A tryptophan on a target loop, next to a helix rich in leucine, isoleucine and phenylalanine, marked this site on a PPOX class F420-dependent oxidoreductase from Actinomycetota. The binder was a 63-residue miniprotein with three helices.

Target sequence: MAIYENQYVSITTYTKDGSEKNCPIWIVGLDNKELGFTTDSTSWKVRRISHTPRVELRPCDSRGNVVEGTEVVSGFARLVSGHEFQTVHDAVKAKYGFQFSLIVFLGGIKNFFRKVSSSSCGVIITVD

Starting binder: MSLFEKYYNYLVRSKEEGKFMELVRQYAIAYGFDPDDPDNPFKLYSEDQLFDIIIKFFKRQFQ

Computed backbone of the complex, before any changes:
């Protein structure tokens, strides 16, 4: 089972001092051993990727609990915009369907929960 | 059925079936809330409070 066939994966990103931070993401498969996801441009994982592009992925549940017996998929991440962002965004929309549409519809609520307005960005992961 | 009614019924059914917090987690994941984010809705509100906020937001949009 390819890792992009999972509903959620846990992404490991690294602080500057080398500590691991994990959180669940939605994941999509792209061409040529690439994976993608979208996230908030101001998120801590984006900051970590900006300085340390090495990432690890494992299948997980929505709480981030990794699935036993699964192998780690390692790679490097890069932040994308423009056409590449749209490619990732469209793949997420295609994979997640109704949940994606509901969450876009509820998008106005995120500003209620945040101090500062923010936008999405794309992440492309090249698998080892 | 209108898109509003589909989403509203989905939210209500999710609460009744004990699946609402899974939906809240999906929302947080899709928008990229980190576990360490102080504005993470999982940290700020109980399930009932989150449901009330979301339903009130929904009703204001379409009354």
């Amino acid at each position: 089972m390819a890792i992009y066939e999972n509903q959620y994966v846990s992404i490991t990103t690294y602080t500057k001092d080398g500590s691991e931070k994990n959180c669940p993401i939605w994941i999509v498969g792209l061409d040529n051993k690439e994976l993608g996801f979208t996230t908030d441009s101001t998120s801590w994982k984006v900051r970590r990727i900006s300085h340390t592009p090495r990432v690890e992925l494992r299948p997980c549940d929505s709480r981030g609990n990794v699935v036993e017996g699964t192998e780690v998929v390692s790679g490097f991440a890069r932040l994308v915009s423009g056409h590449e962002f749209q490619t990732v965004h469209d793949a997420v929309k295609a994979k997640y369907g109704f949940q994606f549409s509901l969450i876009v519809f509820l998008g106005g609520i995120k500003n209620f929960f945040r101090k500062v307005s923010s936008s999405s960005c794309g992440v492309i992961i090249t698998v080892d | 059925m209108s898109l509003f009614e589909k989403y509203y019924n989905y939210l209500v059914r999710s609460k009744e079936e004990g699946k609402f917090m899974e939906l809240v987690r999906q929302y947080a994941i899709a928008y990229g809330f980190d576990p360490d984010d102080p504005d993470n809705p999982f940290k700020l509100y109980s399930e009932d409070q989150l449901f009330d906020i979301i339903i009130k937001f929904f009703k204001r949009q379409f009354q």

All structures and effects described here were computed, and none was measured in the laboratory. Each variant was built on the template, the best binder up to that point.

## Tyr45 to Arg

Changing the binder's loop residue Tyr45 to Arg was predicted to be neutral. Both side chains lay against target Phe113, a contact that arginine's long stem could apparently also supply. The starting design remained the template.

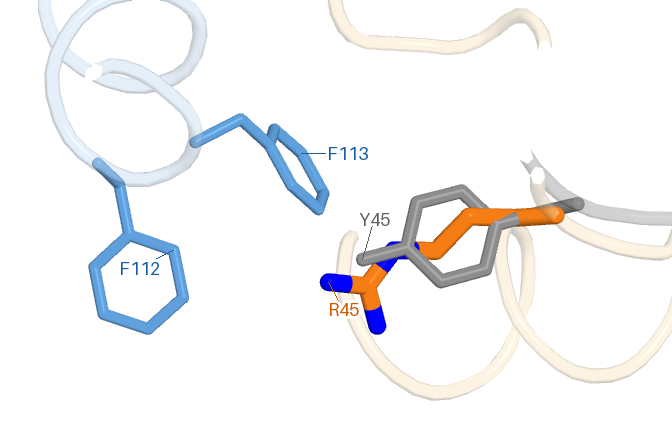
Tyr45 to Arg, with the old side chain in gray, the new one in orange, and target Phe112 and Phe113 in blue. The close-ups each come from a single predicted structure, whose polar contacts are dashed; only those that persist from model to model count as bonds in the text.

## Phe58 to Arg

With Phe58 to Arg in helix 3, the design was less likely to bind, by the model. The ring had rested on target Phe105 and Leu106, and the variant could not be placed reliably, perhaps because a charge suited this greasy patch poorly. It was dropped.

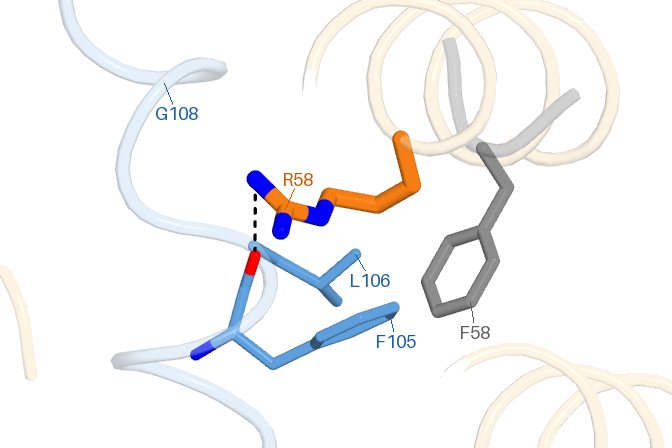
Phe58 to Arg beside target Phe105, Leu106 and Gly108.

## Tyr7 to Asn

Tyr7 to Asn in helix 1 left predicted binding about the same and was not kept. Tyrosine had covered target Phe98, Ser101, Leu102 and Phe105, whereas asparagine reached only Leu102. Binder Phe4 took over from binder Phe62 against target Phe105.

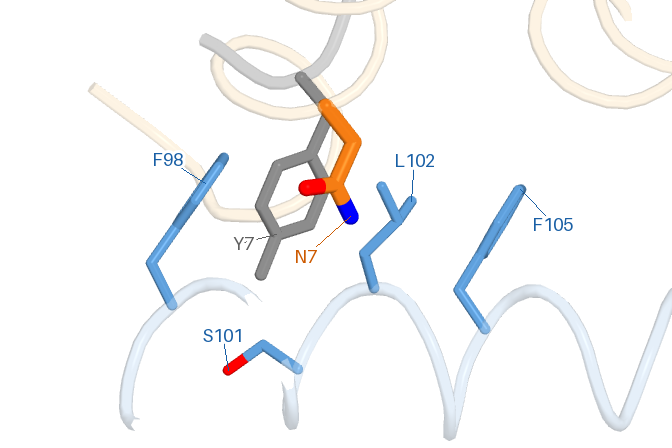
Tyr7 to Asn with target Phe98, Ser101, Leu102 and Phe105.

## Tyr31 to Asp and Asp39 to Arg

Together, Tyr31 to Asp in helix 2 and Asp39 to Arg in the loop were predicted to be neutral. Asp31 gave up tyrosine's hydrogen bonds and its packing against target Ile103 and Gly107, but formed a salt bridge with target Lys110. Arg39 gained a hydrogen bond to the backbone of target Thr42 while approaching the target's like-charged Arg47 and Arg114. Gains and losses may have cancelled, and the template stood.

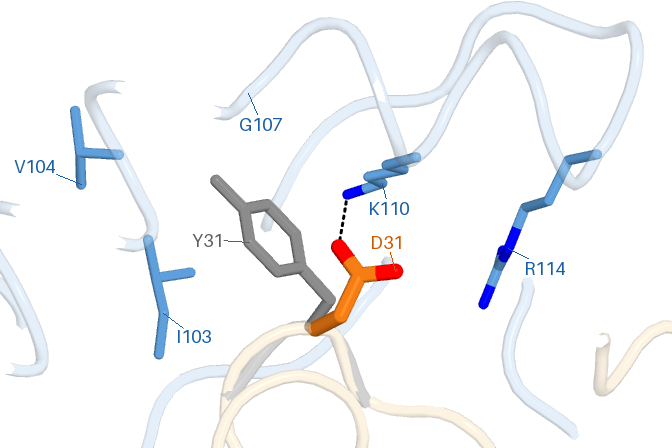
Tyr31 to Asp near target Ile103, Gly107 and Lys110.

## Glu22 to Asp

Shortening Glu22 to Asp in helix 2 made little difference to predicted binding. Hydrogen bonds to target Tyr8 and Ser62 disappeared, which suggested that they had contributed little. Glutamate stayed.

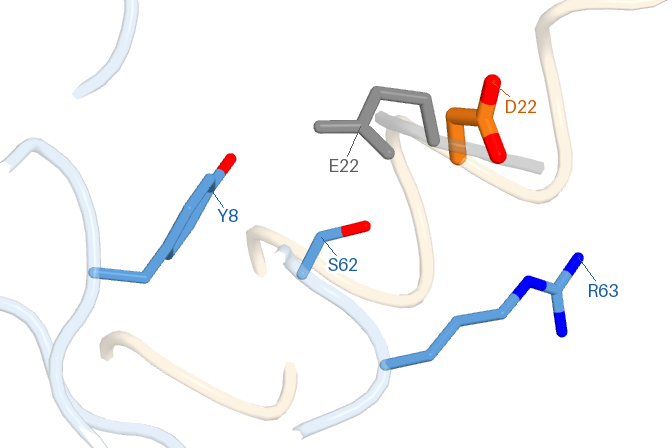
Glu22 to Asp with target Tyr8, Ser62 and Arg63.

## Tyr7 to Val

The Tyr7 to Val variant was about as likely to bind as the template, by the model. Valine made no lasting target contact, and binder Tyr10 and Leu23 also lost touch with target Leu102. These losses carried no evident cost, but the substitution was not adopted.

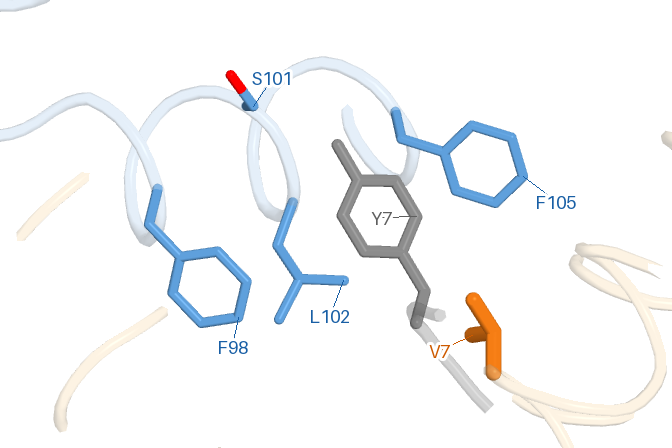
Tyr7 to Val with target Phe98, Ser101, Leu102 and Phe105.

## Tyr7 to Trp

Enlarging Tyr7 to Trp was also predicted to be neutral. The bigger ring met the same four target residues as tyrosine, which was retained.

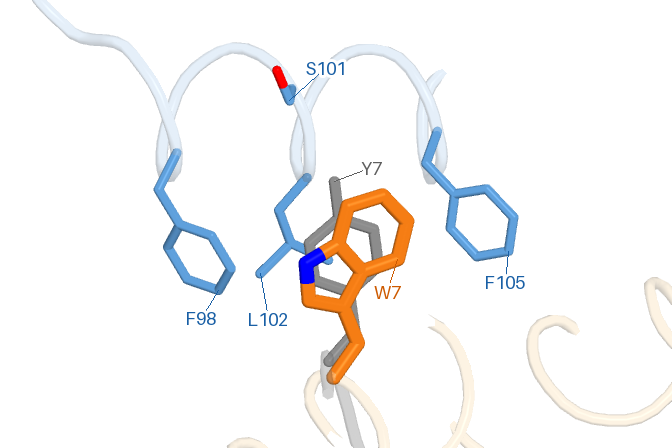
Tyr7 to Trp with target Phe98, Ser101, Leu102 and Phe105.

## Gln26 to Phe and Phe57 to Met

With Gln26 to Phe in helix 2 and Phe57 to Met in helix 3, the modelled interface neither improved nor deteriorated. Phe26 exchanged a hydrogen bond to target Tyr8 for added packing against target Trp26, Tyr96 and Gln99. Met57 kept target Ile109 but left Leu106 and Gly108 for Phe112. Neither was carried forward.

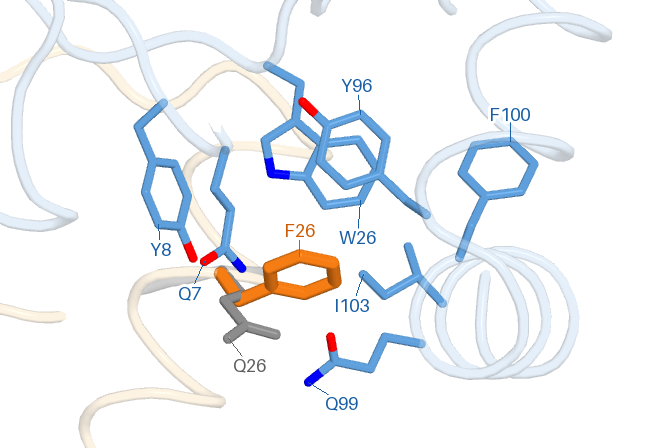
Gln26 to Phe among target Tyr8, Trp26, Tyr96 and Gln99.

## Glu22 to Leu and Leu23 to Phe

Pairing Glu22 to Leu with Leu23 to Phe in helix 2 left predicted binding essentially unchanged. Phe23 extended its reach from target Leu102 to Ile103 and Leu106, while Leu22 lost glutamate's hydrogen bonds and only grazed target Ser62. The pair was set aside.

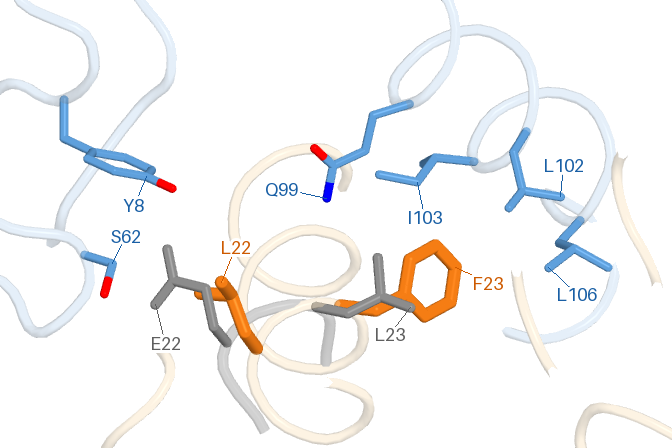
Glu22 to Leu and Leu23 to Phe with target Tyr8, Ser62, Leu102, Ile103 and Leu106.

## Phe58 to Leu

Phe58 to Leu was predicted to be neutral, leaving the template as it was. Leucine held target Phe105 but lost Leu106. Taken with the arginine variant, this suggested that the position needed a nonpolar side chain, though not necessarily a ring.

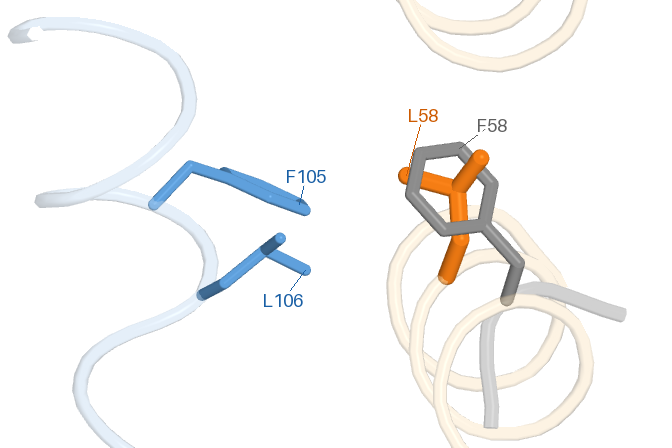
Phe58 to Leu beside target Phe105 and Leu106.

## Ala30 to Val

The variant with Ala30 to Val in helix 2 was predicted to bind far more tightly and became the template. Alanine had touched target Trp26 and Ile103, and valine reached Phe100 as well, its two extra methyl groups probably filling a hydrophobic hollow. Nearby, binder Leu23 gained contact with target Ile103 and binder Gln26 with target Trp26, although binder Tyr31 lost its backbone hydrogen bond to target Asp40.

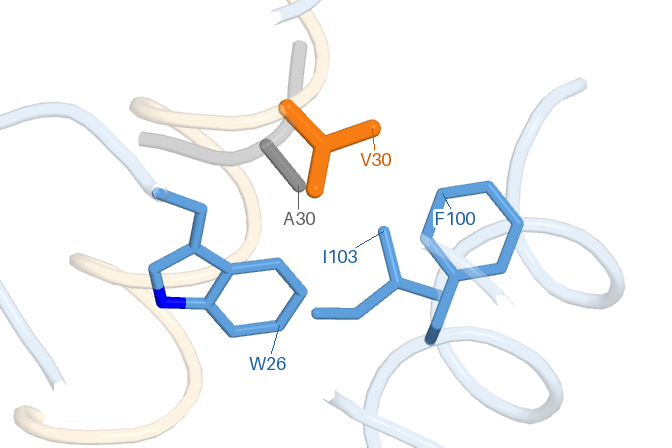
Ala30 to Val with target Trp26, Phe100 and Ile103.

## Leu23 to Gln and Phe42 to Arg

Leu23 to Gln, combined with Phe42 to Arg in the loop, made the design far less likely to bind, by the model. Leucine had lain against target Leu102 and Ile103, and phenylalanine against target Phe113. No dependable binding arrangement emerged for the variant, which was discarded. Polar groups at nonpolar contacts were a plausible cause, but neither substitution could be blamed alone.

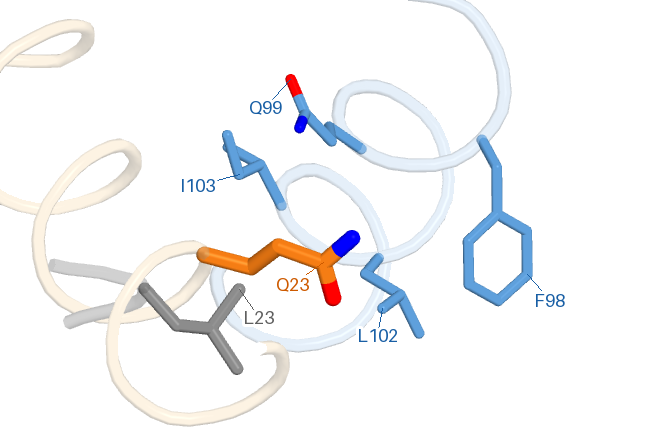
Leu23 to Gln near target Phe98, Gln99, Leu102 and Ile103.

## Leu23 to Phe

With Leu23 to Phe alone, the modelled interface improved, and this variant became the template. The ring kept target Leu102 and Ile103 and added Leu106, presumably burying more of the helix face. The same contacts had brought no net gain alongside Leu22, so either that substitution had offset them or the benefit depended on Val30.

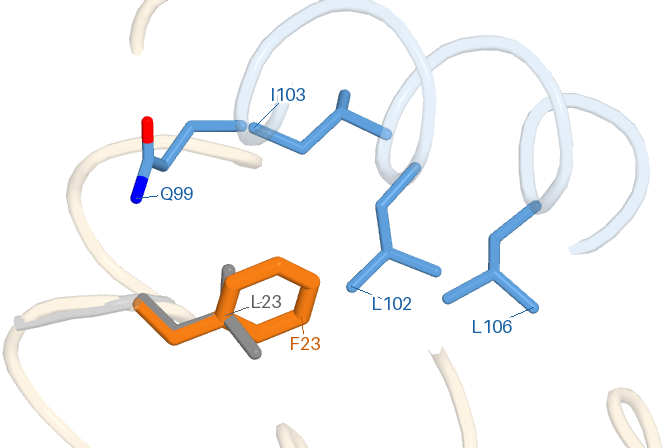
Leu23 to Phe with target Gln99, Leu102, Ile103 and Leu106.

## Tyr7 to Leu

Tyr7 to Leu was predicted to be deleterious and was rejected. Leucine touched target Phe98, Leu102 and Phe105 just as tyrosine had, while contacts elsewhere were both gained and lost. The contacts did not explain the decline, especially as asparagine and valine had been tolerated on the earlier template.

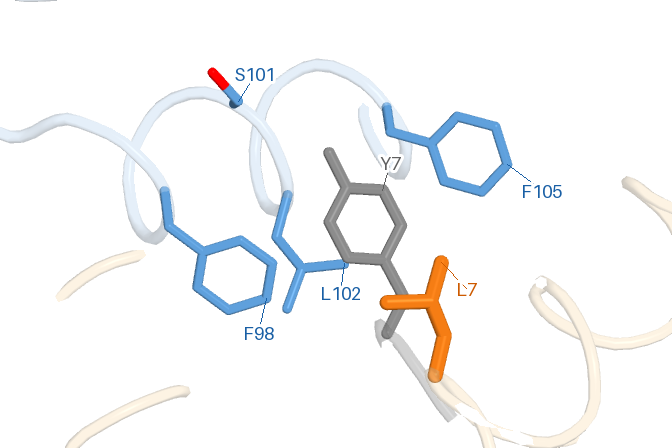
Tyr7 to Leu with target Phe98, Ser101, Leu102 and Phe105.

## Ile54 to Phe

Predicted binding held steady after Ile54 to Phe in helix 3. Either side chain contacted only target Ile109, so the extra bulk found no new partner. Isoleucine remained.

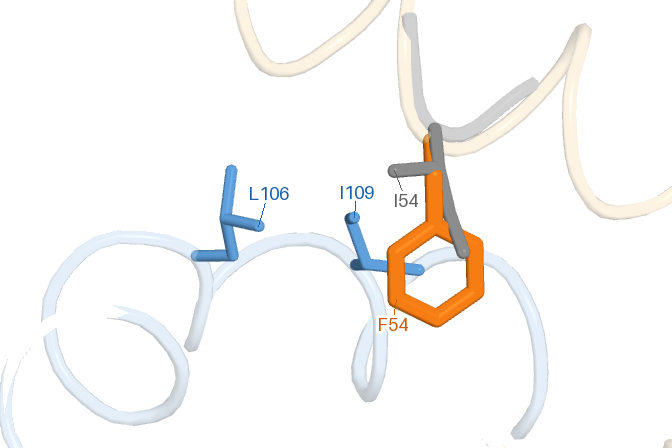
Ile54 to Phe beside target Leu106 and Ile109.

## Asp34 to Glu and Phe58 to Leu

Asp34 to Glu in the loop, together with Phe58 to Leu, was predicted to be beneficial, and both entered the template. Aspartate had touched target Cys23 and formed a salt bridge with Lys45. The longer glutamate kept both and added packing against target Trp44 and Lys45, a hydrogen bond to the Lys45 backbone and a salt bridge with target Arg48. Leu58 again held only target Phe105. Its earlier neutrality pointed to Glu34 as the likelier source of the gain, though Glu34 was never tested alone.

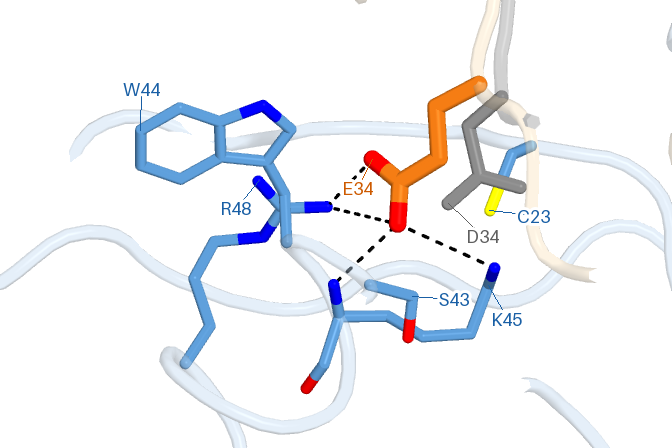
Asp34 to Glu among target Cys23, Trp44, Lys45 and Arg48.

## Arg25 to Asp

The charge reversal Arg25 to Asp in helix 2 was predicted to be neutral and was not kept. Aspartate preserved the hydrogen bond to target Ser62 and removed a like-charge pairing with target Arg63. It also lost the packing against that residue, which may have balanced the relief.

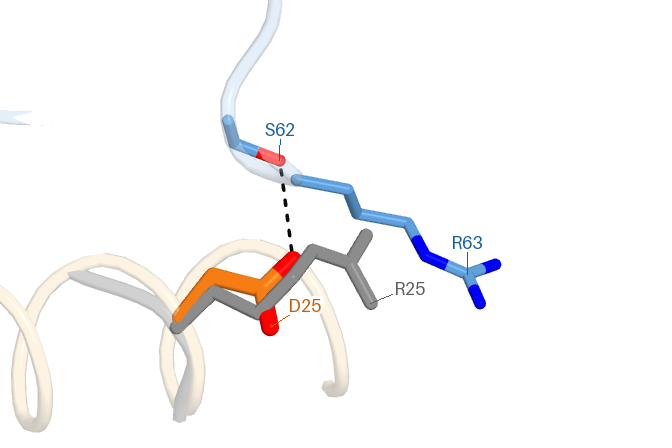
Arg25 to Asp beside target Ser62 and Arg63.

## The final design and what the predictions favored

The best design carried Leu23 to Phe, Ala30 to Val, Asp34 to Glu and Phe58 to Leu. Its interface was modelled with confidence, and it was predicted to bind far more tightly than the start.

Final binder: MSLFEKYYNYLVRSKEEGKFMEFVRQYAIVYGFEPDDPDNPFKLYSEDQLFDIIIKFLKRQFQ

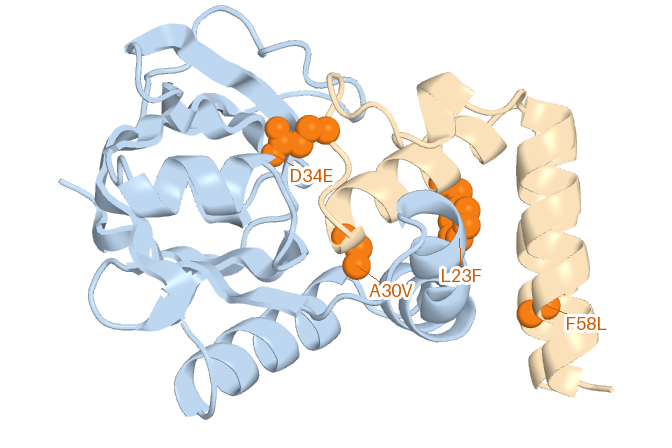
The final complex, with the target in pale blue, the binder in pale orange and the side chains that differ from the start as orange spheres.

Above all, the predictions favored close nonpolar packing from helix 2: valine at binder position 30 against target Trp26, Phe100 and Ile103, and phenylalanine at 23 across target Leu102, Ile103 and Leu106. They also favored a nonpolar residue at 58, either leucine or phenylalanine, against target Phe105, and probably a glutamate at 34, long enough to reach both target Lys45 and Arg48.

Binder positions 22, 25, 45 and 54 tolerated the substitutions tried, while tyrosine was the safer choice at 7, where leucine fared worse. The predictions disfavored arginine at 58 and the combination of glutamine at 23 with arginine at 42, both of which put polar groups where the binder had met the target's hydrophobic helix.